The starting design was a 69-residue minibinder modelled against ribosome maturation factor RimP from Actinomycetota.

Target sequence: MTNEAPVARGFTFEGGAMGALEEVRDLAEAIARRRSLTLWDVEMGGRPGRSVVRVYVDAEEGVDLDTVAEVSEEISRGLDLRDPIDGRYTLEVSSPGLERTLRSREHFESSTGRTVIMKTVEPLVGGSHRVEGRIAGTTDTGLRLALDGGEIEVPFEAIRSARTVFEWK

Starting binder: MKRYRYYIFGRNFLITIEAKDDRELLEYIISNFRMDKSLRALLEHEDDEEVIRRIEEKYGIKLEKEEIQ

Modelled complex:
Amino acid sequence: MTNEAPVARGFTFEGGAMGALEEVRDLAEAIARRRSLTLWDVEMGGRPGRSVVRVYVDAEEGVDLDTVAEVSEEISRGLDLRDPIDGRYTLEVSSPGLERTLRSREHFESSTGRTVIMKTVEPLVGGSHRVEGRIAGTTDTGLRLALDGGEIEVPFEAIRSARTVFEWK
Amino acid sequence: MKRYRYYIFGRNFLITIEAKDDRELLEYIISNFRMDKSLRALLEHEDDEEVIRRIEEKYGIKLEKEEIQ
Repeated sequence: MTNEAPVARGFTFEGGAMGALEEVRDLAEAIARRRSLTLWDVEMGGRPGRSVVRVYVDAEEGVDLDTVAEVSEEISRGLDLRDPIDGRYTLEVSSPGLERTLRSREHFESSTGRTVIMKTVEPLVGGSHRVEGRIAGTTDTGLRLALDGGEIEVPFEAIRSARTVFEWK
Repeated sequence: MKRYRYYIFGRNFLITIEAKDDRELLEYIISNFRMDKSLRALLEHEDDEEVIRRIEEKYGIKLEKEEIQ
């Protein structure tokens, strides 16, 4: 009987781990937009009670460091007020970097023409989980990838991770 | 292969980036942030340490790094 009382339906925690990420994303996107920055991604990592929140922002003509400082301060204040994250956390504001992590169909679509390195759930080409190719486009269900031997389609669910390749000039 | 985690401390921000060396970090900074146009020329003529110092002074930031490999 004791277990059922603690799980009584009338008591529900809001802002769990997945809820915290969405709250951070919503907050960061609104703030970035007002400052003429594009929110690329938000990640949460670290250990329980010592979370690391990374916010990735971008701008076509480069990011102004004073604007980054203002955005970071606003995000920090919003997180303190909403308090969506359990325990201690560190806020890091970053640019997507030279190699961009692709997590969504939108990321893949916007990266058409770029070379990507991905890891697949099962071996895909030559018995390897690692595949490198050029993004030719997307379909409703997958990524069109150009390889030396021709084009293949990789279902989105078969992609464990993906990132673009930086090419030095 | 040796890699570094770089920390860029600013007025109210922290930017973290992984790069293999100071040169890659500098290319990242100049490519992704609004910087004085003369900094690209400095990269061609000055050592990386001097360019970093100039960026730190001009933009009021501090760069630190730690090896992660």

The binder's second strand lay against the target, with F13 on the helical residues L65, V68 and A69, and L14, I15 and T16 along the strand carrying E92 and S94. From the binder's first helix, Y28 and N32 met the target's S95 loop, while E24 and E27 rested on its W168. Binder residues 33 to 35 covered the target's V63 to L65. All structures and outcomes described here were computed, and none was checked by experiment.

## Design 1: F13Y

F13Y ranked about level with the starting design and was not kept. Tyrosine covered the same target residues, L65, V68 and A69, and its hydroxyl apparently added little.

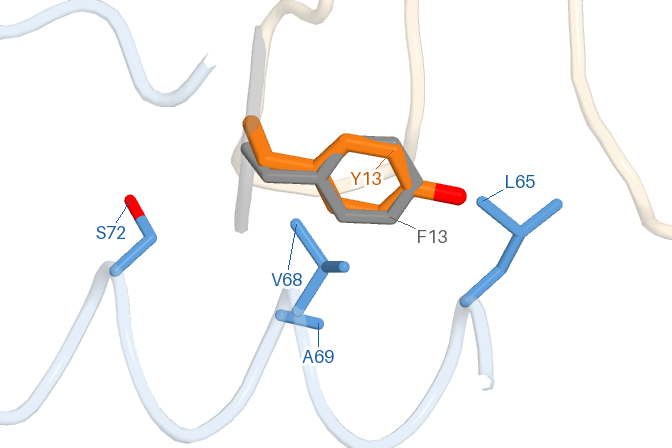
F13Y beside target L65, V68 and A69, with the old side chain gray, the new one orange and target residues blue. Each close-up shows one of several predicted models, with close polar atoms joined by dashes; the text follows the consensus of the predictions, so the two can differ.

## Design 2: L14W

L14W was predicted to weaken binding. The strand leucine had rested against the target's E92, but with tryptophan the binder could not be placed reliably. The large ring may have been hard to accommodate there.

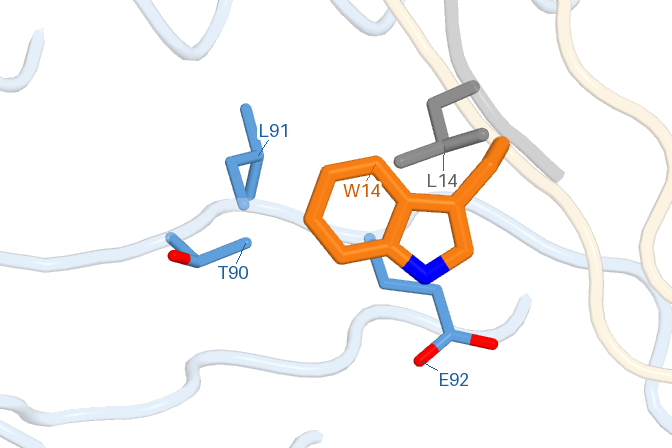
L14W near target T90, L91 and E92.

## Design 3: L14A

L14A ranked worse than the starting design, again without a dependable pose. Alanine probably offered too little surface to the target's E92. Together, the two substitutions suggested a preference for a medium-sized side chain.

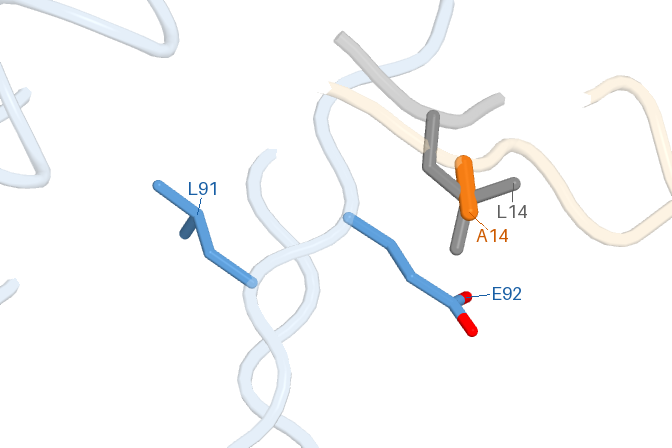
L14A near target L91 and E92.

## Design 4: E24Q

E24Q left the prediction essentially unchanged and was set aside. This helix position traded contact with the target's W168 for L98 and F166, so its negative charge seemed dispensable.

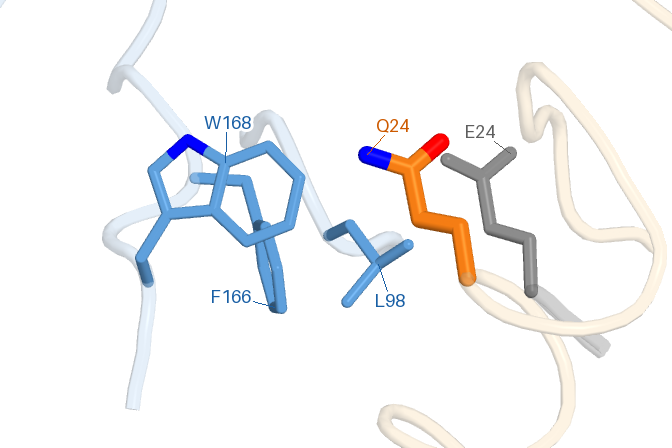
E24Q with target L98, F166 and W168.

## Design 5: Y28L

Y28L came out far behind in the prediction. Tyrosine had hydrogen-bonded to the target's S95 backbone while lying against G97 and L98. Leucine lacks both ring and hydroxyl, and no trustworthy pose emerged, so either loss could have mattered.

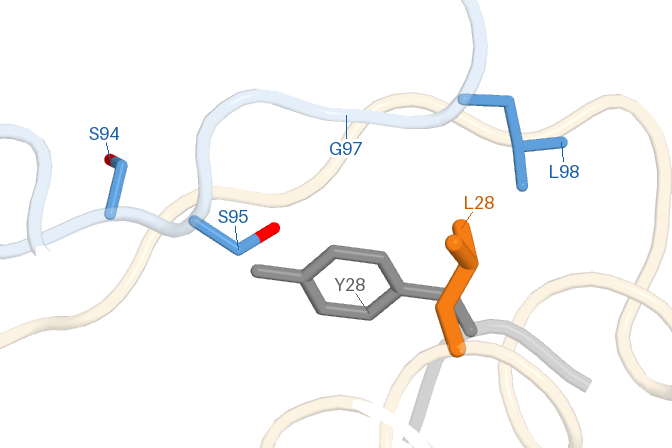
Y28L at target S95, G97 and L98.

## Design 6: F33Y

F33Y ranked better and became the working design. The loop phenylalanine had touched the target's V63 and L65; tyrosine lay against L65, V68 and S95 and hydrogen-bonded to the S95 backbone. A ring with a polar tip seemed to suit this boundary between hydrophobic side chains and exposed backbone, although the binder's R34 lost its backbone bond to target V63.

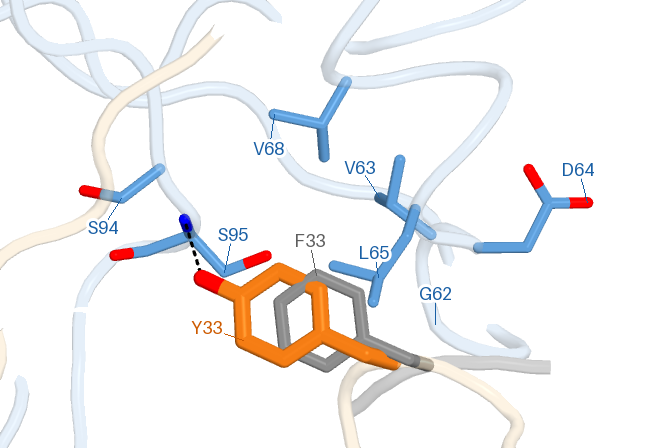
F33Y among target V63, L65, V68 and S95.

## Design 7: E27L

Added to F33Y, E27L was predicted to strengthen binding greatly and was carried forward. Both side chains contacted the target's W168, but leucine probably suited its aromatic surface better than a carboxylate did. Along the same binder helix, S31 now met target F166, and Y28 settled against S95 and recovered its hydrogen bond to that backbone. The binder's N12 lost contacts with target A69 and S72.

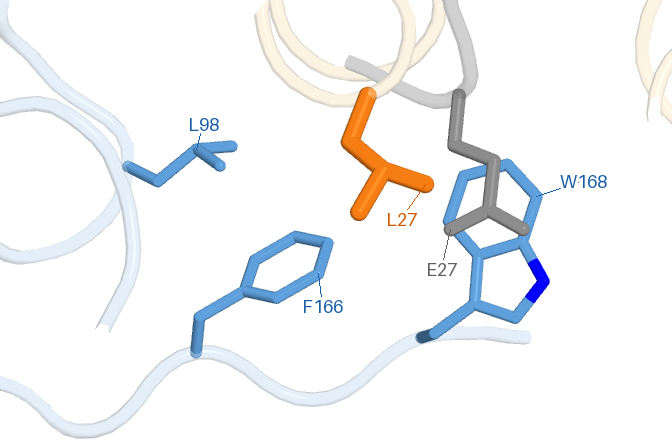
E27L beside target L98, F166 and W168.

## Design 8: E24R

E24R was far inferior by the score to the E27L/F33Y working design. Glutamate had only grazed the target's L98, and arginine found no stable partner. The pose shifted, and the binder's Y28 and N32 lost packing on target S95, as did S31 on F166. Since glutamine had been tolerated earlier, positive charge or extra length may have been responsible.

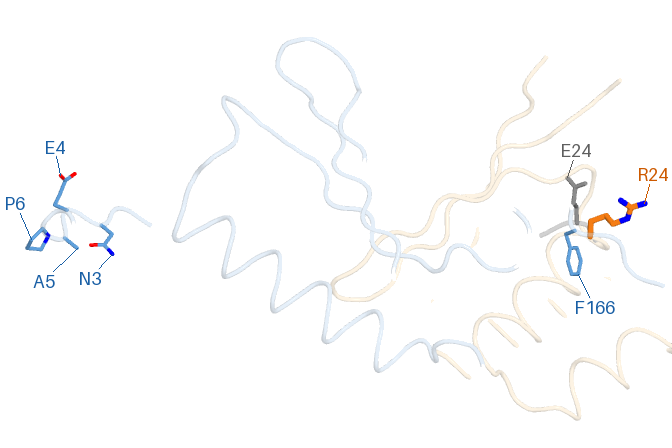
E24R with target F166 and residues N3 to P6.

## Design 9: Y28F

Y28F ranked much worse than the working design. Phenylalanine still lay on the target's G97 and L98 and reached F166, but lost both the packing and the hydrogen bond at S95. With leucine also disfavored, the hydroxyl appeared to be an important anchor that a ring alone could not replace.

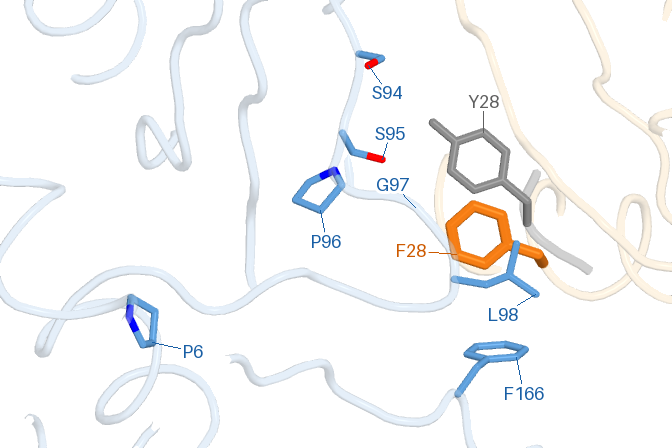
Y28F beside target S95, G97, L98 and F166.

## Design 10: N32M

The prediction put N32M far behind. Asparagine had rested on the target's S95 and hydrogen-bonded to the P96 backbone; methionine retained only the main-chain bond to V63. The binder shifted, and its Y28 lost hold of target S95. A short polar side chain was probably needed to fasten this helix end.

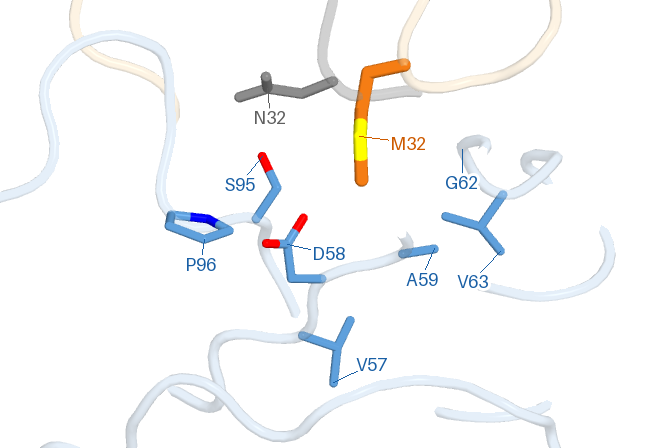
N32M near target V63, S95 and P96.

## Design 11: N12Q

N12Q was predicted to weaken binding considerably. The loop asparagine had only brushed the target's A69, S72 and E73, whereas Q12 packed against A69 and made a backbone hydrogen bond to S72. However, the binder's Y28 and S31 lost their contacts with target S95 and F166, respectively. The local gain may have come at the expense of the helix's seating.

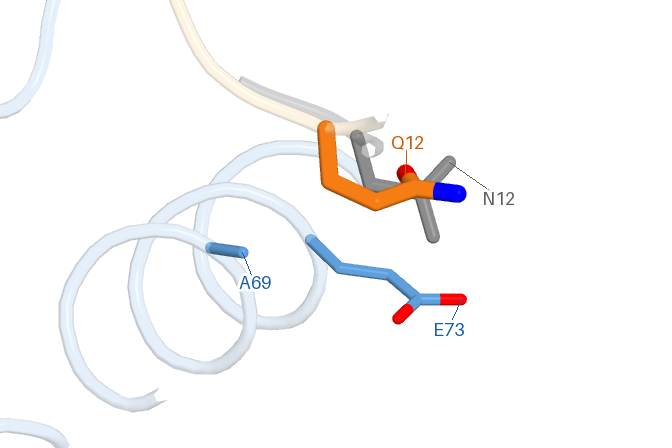
N12Q near target A69 and E73.

## Design 12: I17L

I17L also ranked far worse. Isoleucine had made only glancing contact with the target's G97, and leucine made none that persisted, which hardly explained so large an effect. The same binder Y28 and S31 contacts disappeared, so the beta-branched isoleucine may have helped support the strand and neighboring helix.

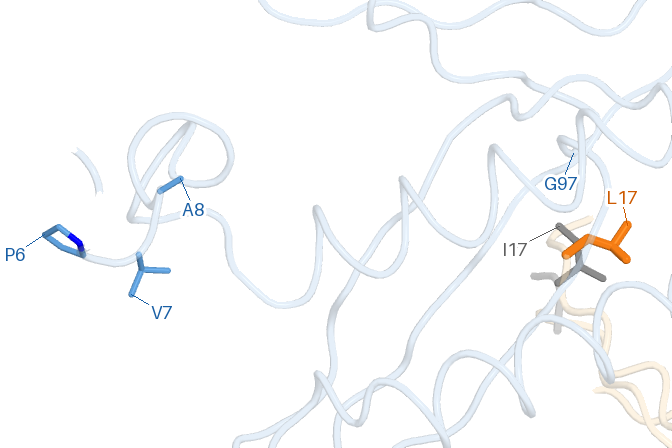
I17L with target G97 and residues P6 to A8.

## Design 13: N32Q

N32Q was inferior by the score, though less so than N32M. Glutamine kept the main-chain bond to target V63 and the packing on S95, and hydrogen-bonded to D58 and S95 in place of the P96 backbone. The binder's Y28 again lost its bond to target S95. An amide seemed helpful here, but asparagine's shorter reach apparently fitted better.

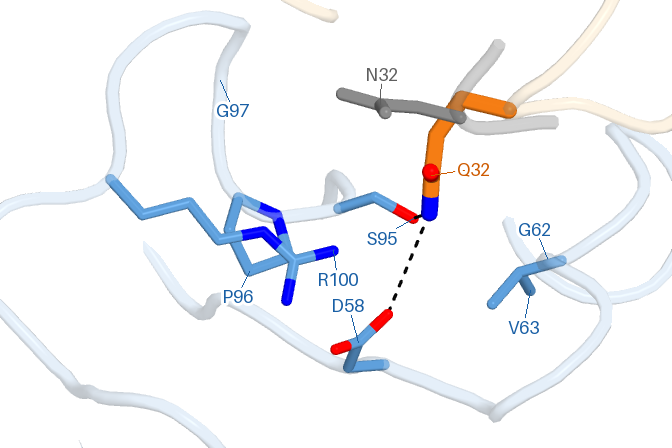
N32Q among target D58, V63, S95 and P96.

## Design 14: Y33E

Y33E came out well behind the working design, by a large margin and with no reliable pose. Tyrosine had covered the target's V63, L65 and S95 and bonded to the S95 backbone. Glutamate removed the ring and brought charge to a hydrophobic patch bordered by acidic residues, and either change could have been costly.

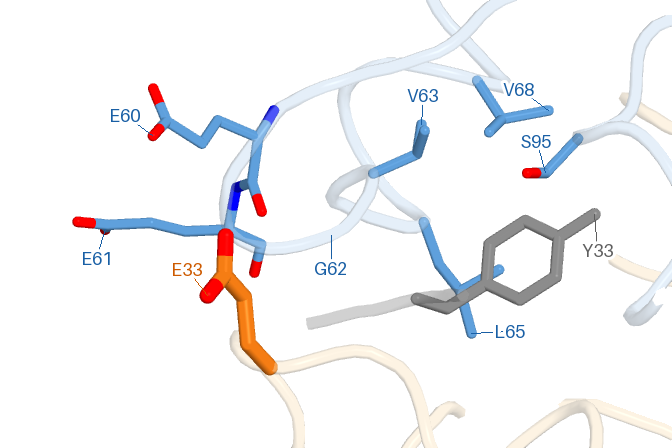
Y33E laid onto the earlier design's pose, near target E61, V63, L65 and S95.

## Design 15: E24K

E24K ranked far worse. Lysine reached the target's F166, where glutamate had merely skimmed L98, but the pose moved and the binder's Y28 and S31 lost their grip on target S95 and F166. The parallel with arginine suggested that long, positively charged side chains unsettled this helix.

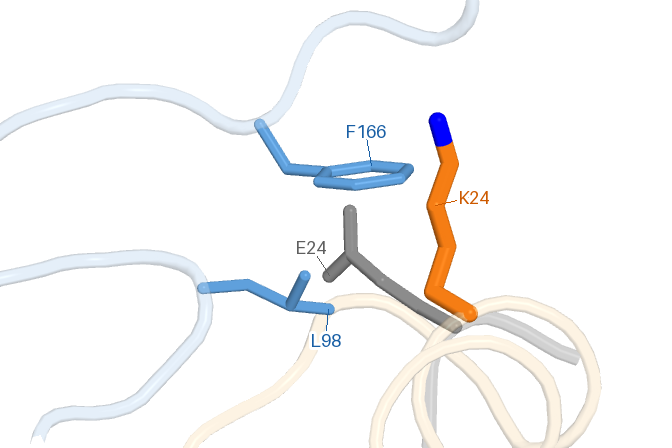
E24K near target L98 and F166, with the old binder laid onto the new pose.

## Design 16: T16S

T16S came out ahead in the prediction and was kept. Serine preserved threonine's hydrogen bond to the target's E92 and added a backbone hydrogen bond to S94. The binder's R5 also bonded to target Y56 and packed against R54, despite their like charges. Removing the methyl group may have let the binder's strand sit closer.

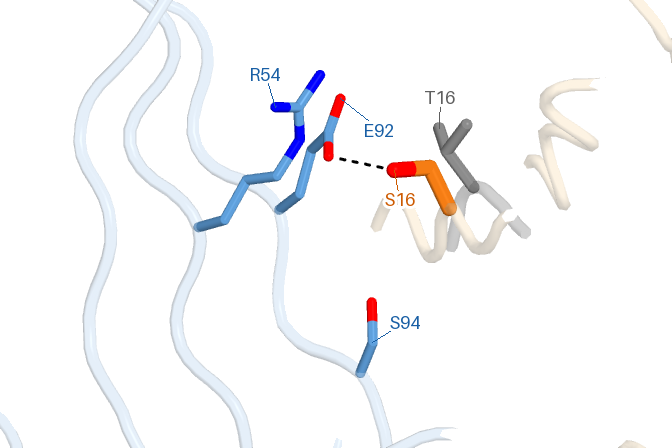
T16S with target R54, E92 and S94.

## What the target favored

The best design overall was T16S/E27L/F33Y, which ranked far better than the start and had a confidently predicted interface.

Final binder: MKRYRYYIFGRNFLISIEAKDDRELLLYIISNYRMDKSLRALLEHEDDEEVIRRIEEKYGIKLEKEEIQ

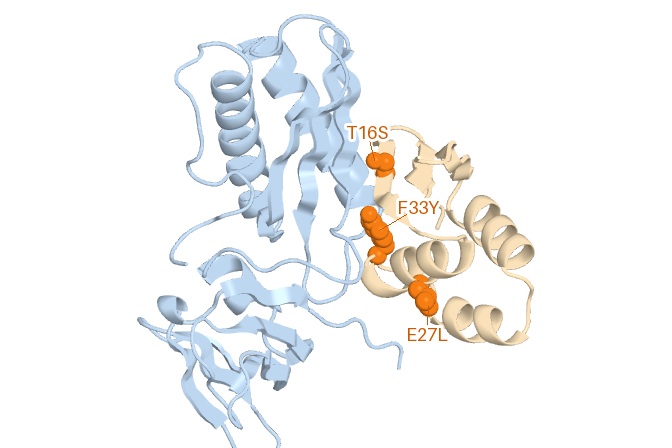
The final complex, with the target pale blue, the binder pale orange and the substituted side chains as orange spheres.

The predictions favored a binder that gripped the target's S95 loop with tyrosines at 28 and 33 and a short amide, asparagine, at 32. They also favored leucine at binder position 27 against the target's aromatic F166 and W168. Along the binder's strand, either phenylalanine or tyrosine served at 13 on the target's L65, V68 and A69, while the preferred residues were medium-sized leucine at 14, small polar serine at 16 and isoleucine at 17.

The changes to avoid in the binder, by these predictions, were removing the hydroxyl at 28, lengthening the side chain at 12 or 32, using a very large or very small residue at 14, and placing positive charge at 24 or glutamate at 33. New contacts elsewhere did not make up for loosening the first helix from the target's S95 and F166.